# Designing a minibinder against TonB

The target is the energy transducer TonB from an unclassified Methylocystis.

Target sequence: MSESKYLSLLYAEIAKHTPEENAAGPGEVTASFIVGASGKIEKVTIDKTTSPAHAEVVKKILATVVAPPPPGGAMDVGQTFKFR

Starting minibinder: MEEIKKEEYDDRTYLEFKYFDPETNSSIYLELERYTSGKVLAKMVISVDGEEYFYQGMSVKFPDLTEKEAIEFFFALKAIAFARLAEILEKLAQ

Predicted structure:
Amino acid sequence: MSESKYLSLLYAEIAKHTPEENAAGPGEVTASFIVGASGKIEKVTIDKTTSPAHAEVVKKILATVVAPPPPGGAMDVGQTFKFR
Amino acid sequence: MEEIKKEEYDDRTYLEFKYFDPETNSSIYLELERYTSGKVLAKMVISVDGEEYFYQGMSVKFPDLTEKEAIEFFFALKAIAFARLAEILEKLAQ
Repeated sequence: MSESKYLSLLYAEIAKHTPEENAAGPGEVTASFIVGASGKIEKVTIDKTTSPAHAEVVKKILATVVAPPPPGGAMDVGQTFKFR
Repeated sequence: MEEIKKEEYDDRTYLEFKYFDPETNSSIYLELERYTSGKVLAKMVISVDGEEYFYQGMSVKFPDLTEKEAIEFFFALKAIAFARLAEILEKLAQ
């Protein structure tokens, strides 16, 4: 799998599981995690969040994401989510 | 209306896509930065009637990503953005 295709698949998969609205309301979350060599999302850290409720929404989103194995091995990923 | 911009800096390449449709009052903003350090930043914003309906920023370290591959990724992001805009507009029409 090409590196550009991998990034687009990862981006799309996270986007697919990201709702426009949620029960926590408007807010922003920045999270860091590792996509392990198997594609498993690991070591989720919340770097910034509007509230603990927003952080829990993001943790649930990331728990649902299924990624293919990254072509260069484990990857460090940062994500910023904004909710309306 | 669509606008694509590419700028070169000492430490990074910057790519930007802007789209506006007056019929639906909707817009897409895409930004991709590829740093010489191997850092890649992507940002997607989709708005309808002046409200943001979708925002996703992503940061990865991907040092083997070439400029050609970054451009390919950027155009893949464009396709993802239009698909998501279509979904948003369908929900709003219901």

However plausible they look, the structures and binding effects below are computed predictions, not measurements.

## Around the target helix

Step 1 is L77W, which is predicted to destabilize the complex severely. Leu77, in the binder's helix, rests against target Tyr11. Tryptophan keeps that contact, but binder Leu65 loses target Leu7, suggesting that the larger ring pushes the surfaces out of fit. The starting sequence remains the working design.

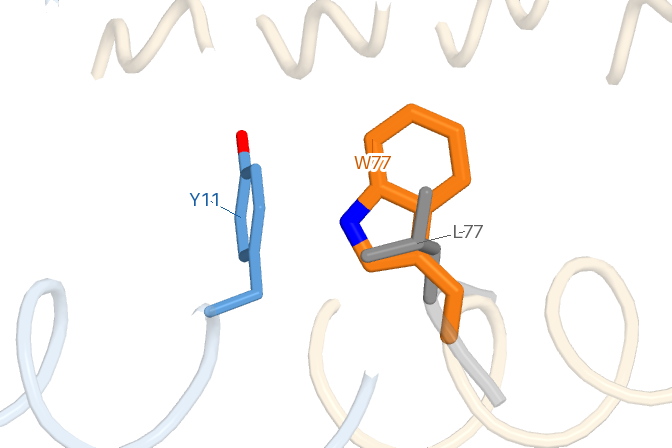
L77W beside target Tyr11, with the old side chain in gray, the new one in orange and target residues in blue. These views use one predicted model apiece and draw its polar contacts as dashes; some don't hold up in repeat predictions, and the text doesn't count them.

In step 2, E69K is predicted to be neutral. Binder Glu69 sits near the like charge of target Glu3, whereas lysine forms a salt bridge with it and touches target Ser4. Water may screen these charges enough that the pairing adds little. Glu69 stays.

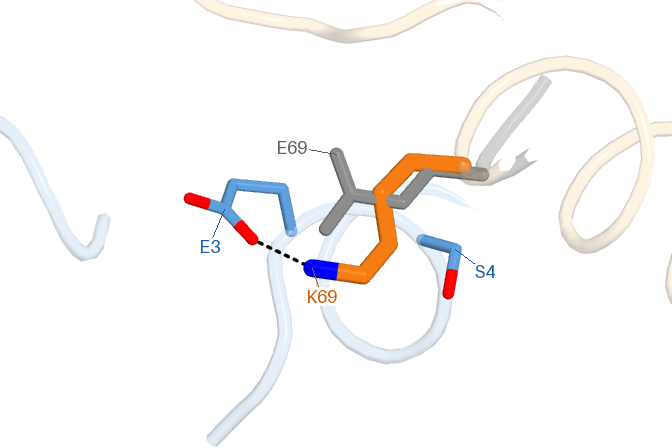
E69K with target Glu3 and Ser4.

Step 3 combines M44L and Q56I, and the result is expected to be a much weaker binder. Met44, on a binder strand, lies against target Tyr11, which leucine only grazes. Gln56, on the next strand, touches target Tyr11, Ile14 and Ala15 and hydrogen-bonds to the backbone of Tyr11 and Ala15. Isoleucine has no amide for those bonds and retains only the Tyr11 contact. Either mutation could be responsible, and neither is kept.

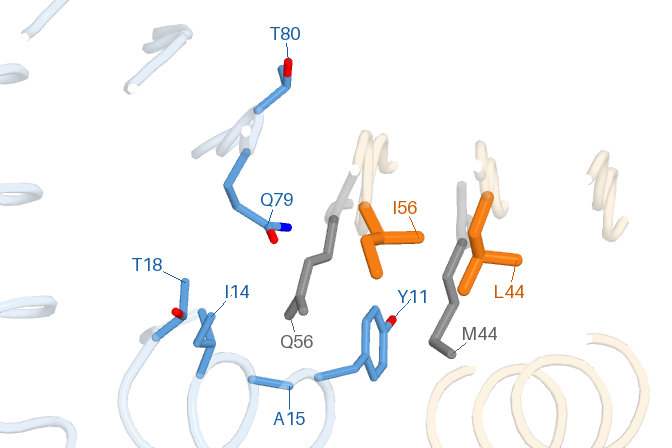
Q56I and M44L near target Tyr11, Ile14 and Ala15.

I88A, in step 4, is predicted to diminish binding and is set aside. Ile88, in the binder's helix, only brushes target Glu20, and alanine makes no lasting contact. Binder Tyr53 now reaches Glu20, while binder Glu51 and Glu52 lose their bonds to target Arg84. Ile88 may therefore matter by positioning other residues.

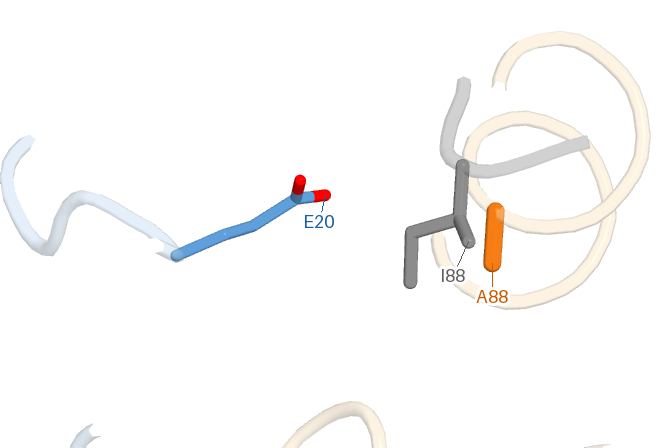
I88A near target Glu20.

Step 5 introduces A42I, which is predicted to be deleterious. Both alanine and isoleucine touch target Tyr11 from this binder strand, so the contacts do not explain the loss. A branched side chain may simply be too large here, and Ala42 stays.

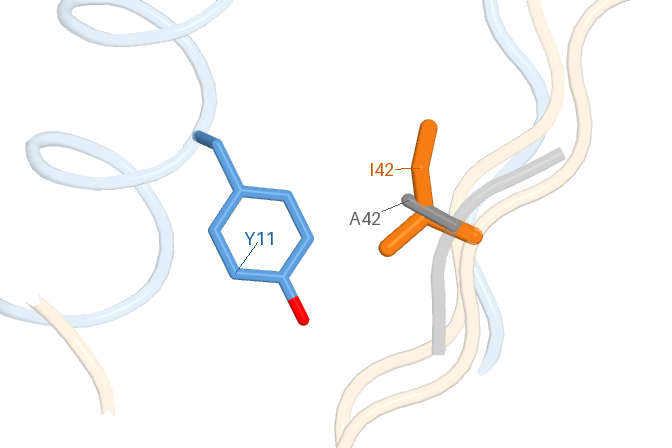
A42I beside target Tyr11.

In step 6, F54L and F73R together are predicted to destabilize the complex greatly. Binder Phe54, on a strand, meets target Ala15 and Thr18, while Phe73, in the binder's helix, covers target Leu7, Ser8 and Tyr11. The variant cannot be placed reliably on the target, so its contacts are unknown. Burying arginine in a largely nonpolar patch is probably costly, but the two effects cannot be separated. Both phenylalanines stay.

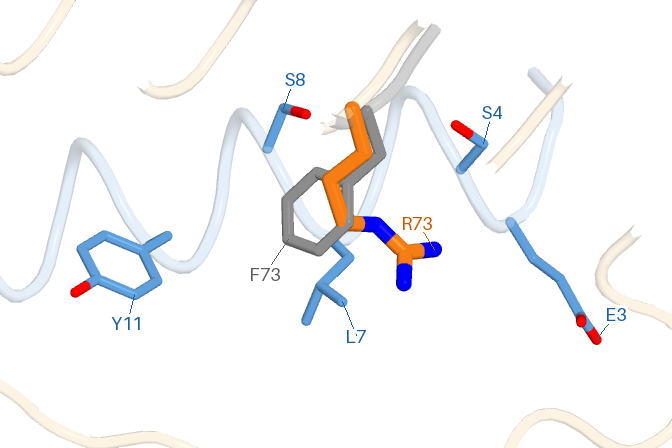
F73R with target Leu7, Ser8 and Tyr11.

Step 7, R84P, is predicted to diminish binding sharply and is discarded. The binder's Arg84 hydrogen-bonds to the backbone of target Ala15 and Thr18 and forms a salt bridge with target Glu20. Proline can do none of this and tends to break helices. Either effect could explain why no dependable binding arrangement emerges.

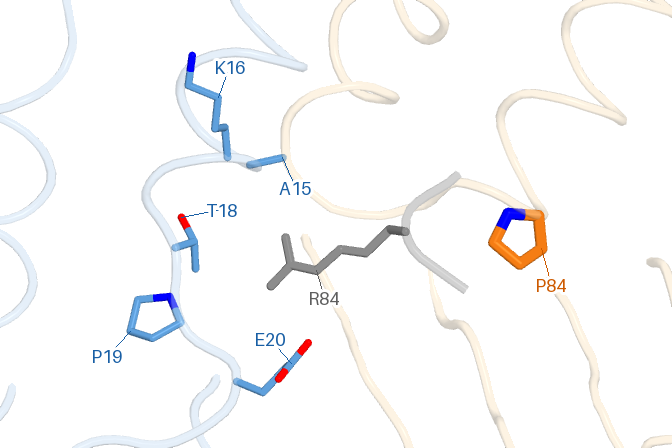
R84P, laid onto the earlier design's pose, near target Ala15, Thr18 and Glu20.

## The binder's edge strand and its surroundings

With M58Y, step 8 gives what is expected to be a far weaker binder. Met58, on the binder strand that pairs with the target's sheet, fits among target Leu10, Tyr11, Val77 and Gln79. Tyrosine retains only Tyr11 and Gln79, and binder Gln56 loses its bonds to the target helix backbone. The pocket seems to suit a flexible chain better than a rigid ring, and Met58 stays.

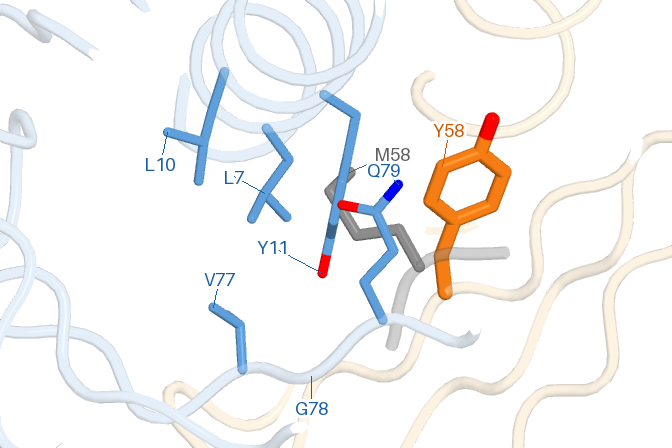
M58Y among target Leu10, Tyr11, Val77 and Gln79.

Step 9 makes the mutation D64N, which is predicted to boost binding. Asp64, in a binder loop, places a negative charge near target Glu3. Asparagine is similar in size but uncharged, and hardly meets Glu3. Binder Gln56 also gains a hydrogen bond to target Gln79. Relief of repulsion is a likely explanation, although step 2 shows that it does not pay at every position near Glu3. D64N enters the working design.

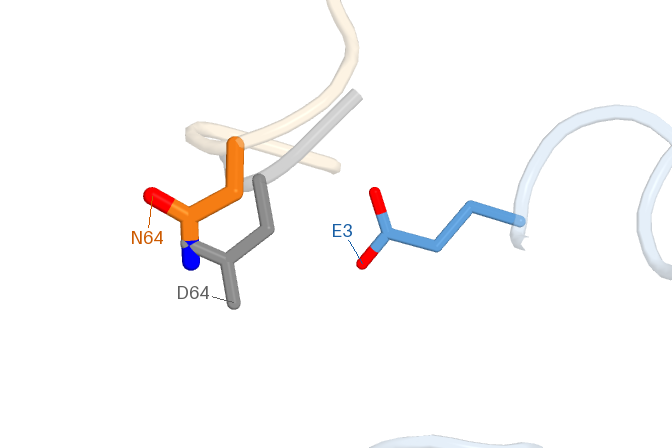
D64N near target Glu3.

F62N, in step 10, is predicted to be highly deleterious. In the same binder loop, Phe62 lies against target Glu3, Leu7 and Met75. Asparagine instead hydrogen-bonds to the backbone of target Ala74 and Asp76, and binder Val60 loses Met75. The new bonds apparently cannot replace nonpolar packing, and the mutation is dropped.

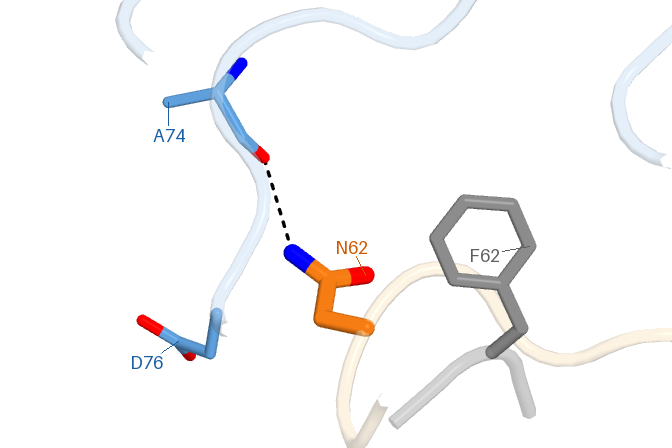
F62N with target Ala74 and Asp76, the old binder laid onto the new pose.

Step 11 pairs Y53L with I88A and is predicted to destabilize the complex substantially. On the binder's edge strand, leucine touches target Arg84 just as Tyr53 does. Alanine gives up the contact of Ile88 with target Glu20, and the binder's Arg84 loses its salt bridge to that glutamate. Step 4 makes I88A a suspect, but Y53L may contribute. Neither is retained.

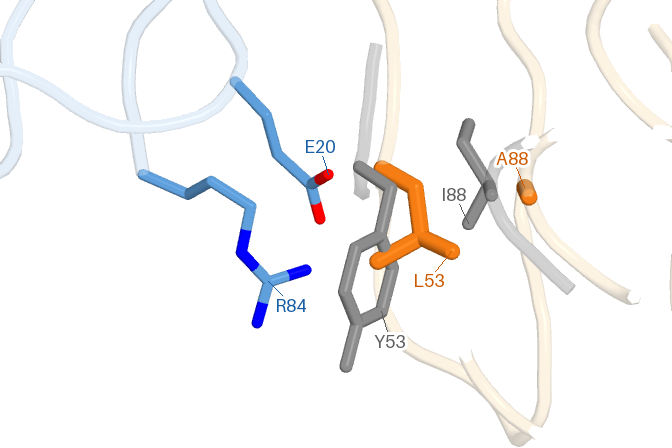
Y53L and I88A with target Glu20 and Arg84.

In step 12, Y55S and F62M together are predicted to stabilize the complex. Tyr55, on the binder's edge strand, leans on target Thr80 and Lys82. Serine gives up Thr80 but still touches Lys82 and gains a backbone-to-backbone hydrogen bond with it, perhaps because a small side chain lets the strands draw closer. Binder Met62 keeps target Glu3 and Leu7, though not Met75, preserving nonpolar contact that asparagine lost.

Nearby, binder Phe54 trades target Thr18 for Tyr11. Binder Gln56 gives up its bond to the Tyr11 backbone, but bonds to Thr18 and touches target Phe81. The credit belongs to the pair, and both mutations join the working design.

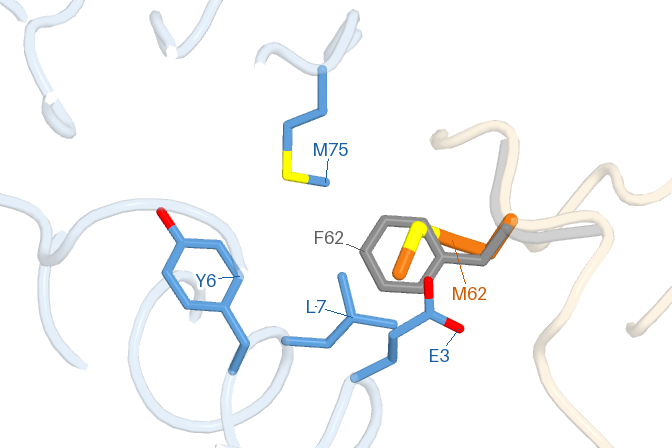
F62M with target Glu3, Leu7 and Met75.

Step 13 combines G57A and S59L, with no appreciable change in predicted binding. These binder positions pair with target Thr80 and Gly78, respectively, through backbone hydrogen bonds. The bonds survive both substitutions, which probably explains the tolerance. The working design is unchanged.

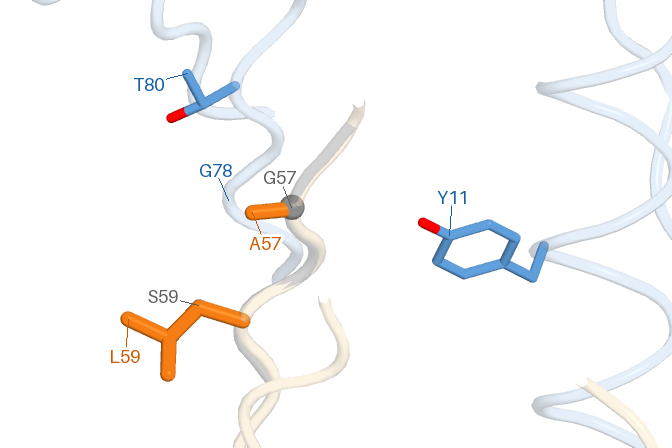
G57A and S59L with target Tyr11, Gly78 and Thr80.

F54W and Q56H, in step 14, are predicted to diminish binding greatly. Tryptophan keeps the contacts of binder Phe54 with target Tyr11 and Ala15, adds Thr18 and hydrogen-bonds to Tyr11. Histidine loses the bonds that binder Gln56 makes to target Tyr11, Thr18 and Gln79, turning instead to the backbone of Thr80 and Lys82. As in step 3, losing glutamine's links to the target helix may be the cost, but neither step isolates it. The pair is not kept.

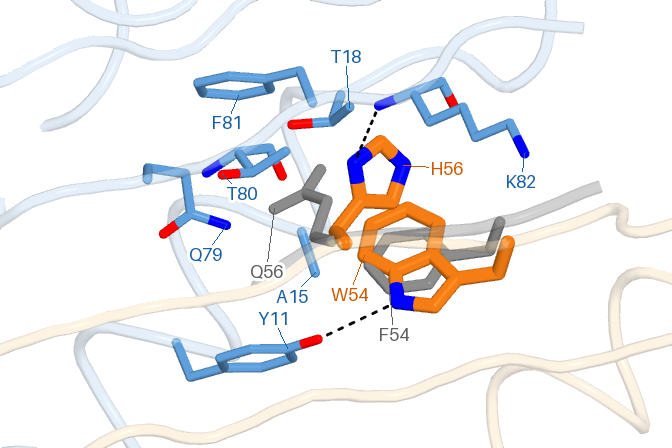
Q56H and F54W near target Tyr11, Thr18, Gln79, Thr80 and Lys82.

Step 15 is S59Q, predicted to leave the stability of the complex about the same. Glutamine loses the side-on contact of binder Ser59 with target Gly78 but preserves the backbone hydrogen bond. Serine stays.

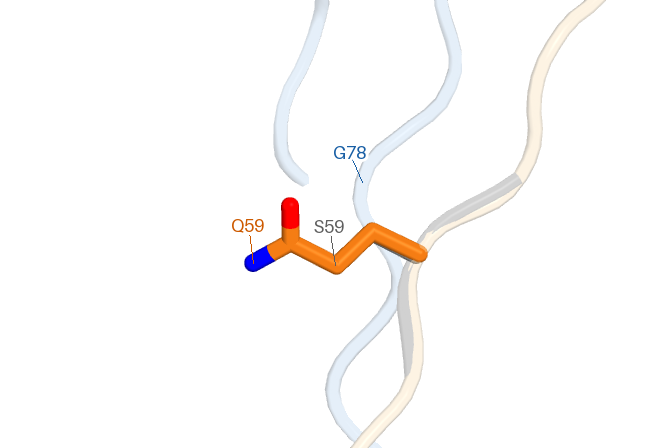
S59Q beside target Gly78.

In step 16, S59K is predicted to be neutral and is not adopted. Lysine also keeps only the backbone bond to target Gly78. With nonpolar, polar and charged residues all tolerated, binder position 59 appears to act mainly through its backbone.

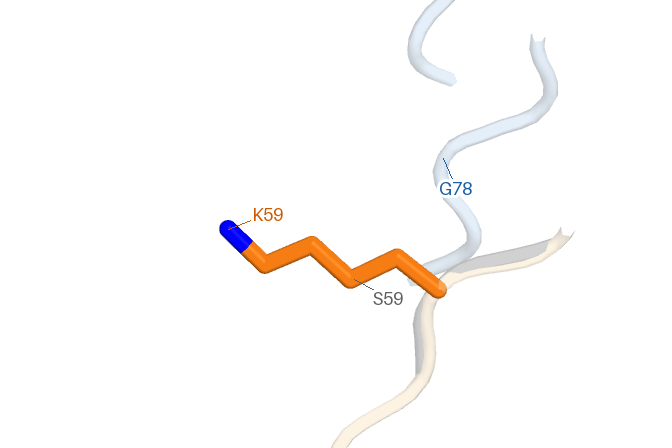
S59K beside target Gly78.

Step 17 brings E52I and M58F, a variant expected to be a much weaker binder. On the binder's edge strand, isoleucine exchanges the salt bridge between Glu52 and target Lys82 for a backbone bond to target Arg84. Phenylalanine keeps target Leu10, Tyr11 and Val77 but swaps Gln79 for Leu7, while binder Gln56 loses its holds on Tyr11 and Phe81. As in step 8, a ring at 58 may disturb its neighbors, though the lost salt bridge could also matter. Both mutations are discarded.

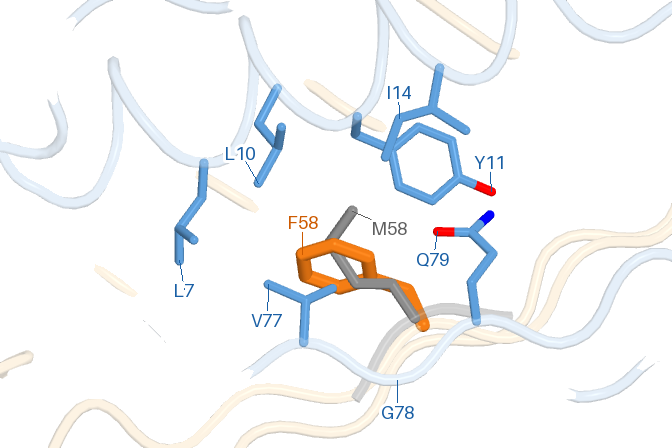
M58F among target Leu7, Leu10, Tyr11, Val77 and Gln79.

## The rim of the interface

A76M, in step 18, is predicted neither to boost nor to diminish binding. Ala76, in the binder's helix, scarcely reaches target Ser8, whereas methionine lies along target Ser4, Lys5 and Ser8. Covering this polar surface probably buries little that is hydrophobic, and Ala76 stays.

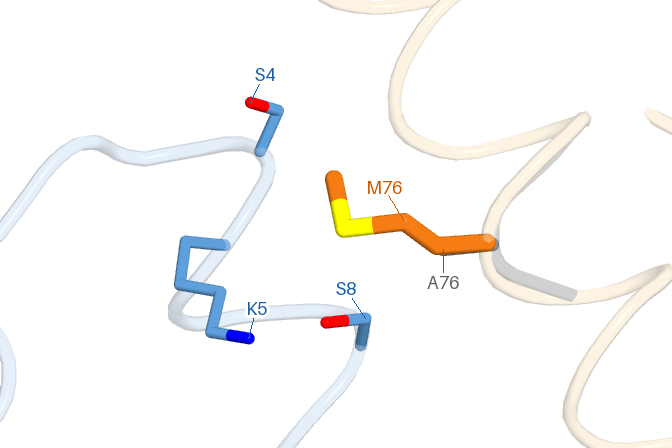
A76M with target Ser4, Lys5 and Ser8.

Step 19 joins Y53L with E69Y and is predicted to be deleterious. Binder Leu53 again keeps the contact with target Arg84. Binder Tyr69 removes the like charge near target Glu3, touches target Ser4 and bonds to it through its own backbone, while binder Phe54 shifts from target Tyr11 to Thr18. These contacts offer no clear explanation. Y53L appears in two unfavorable pairs but never alone, so its role is uncertain. Neither mutation is kept.

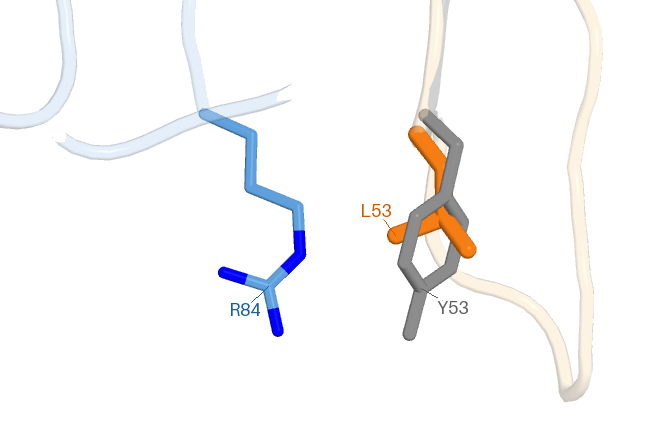
Y53L beside target Arg84.

## What the target asks of a binder

The best design is the working design from step 12, carrying Y55S, F62M and D64N. It is expected to be a much stronger binder than the starting sequence, and its interface is modelled with confidence.

Final sequence: MEEIKKEEYDDRTYLEFKYFDPETNSSIYLELERYTSGKVLAKMVISVDGEEYFSQGMSVKMPNLTEKEAIEFFFALKAIAFARLAEILEKLAQ

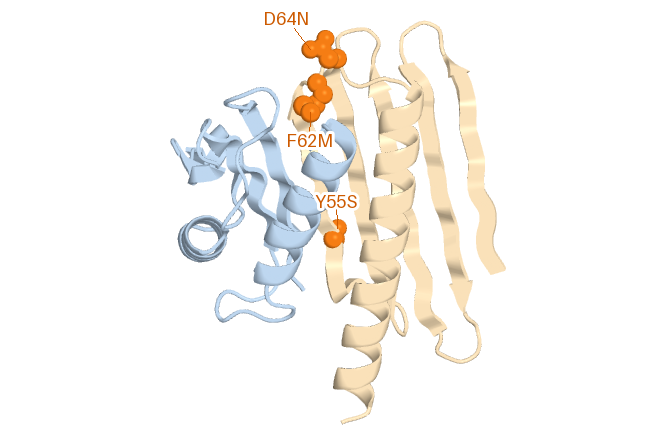
The final complex, with the target in pale blue, the binder in pale orange and side chains that differ from the start as orange spheres.

The predictions favor a binder strand that pairs through positions 55, 57 and 59 with the backbone of target Lys82, Thr80 and Gly78. Serine suits 55, at least alongside Met62, and 59 accepts varied side chains.

Against the target's helix, they favor closely fitted nonpolar residues: a small Ala42, Leu77 and a flexible Met58 around target Tyr11, and methionine or phenylalanine at 62 against target Leu7. Binder Met44, Phe54, Gln56 and Phe73 also seem worth keeping, although each is changed only in combination.

Among polar contacts, the predictions favor binder Arg84 reaching the target backbone and Glu20, with Ile88 nearby, and an uncharged residue at 64 near target Glu3. They disfavor extra bulk at 42 or 77, aromatic rings at 58, a small polar residue at 62, proline at 84 and trimming Ile88. Added contacts from binder positions 69 and 76 bring no predicted gain.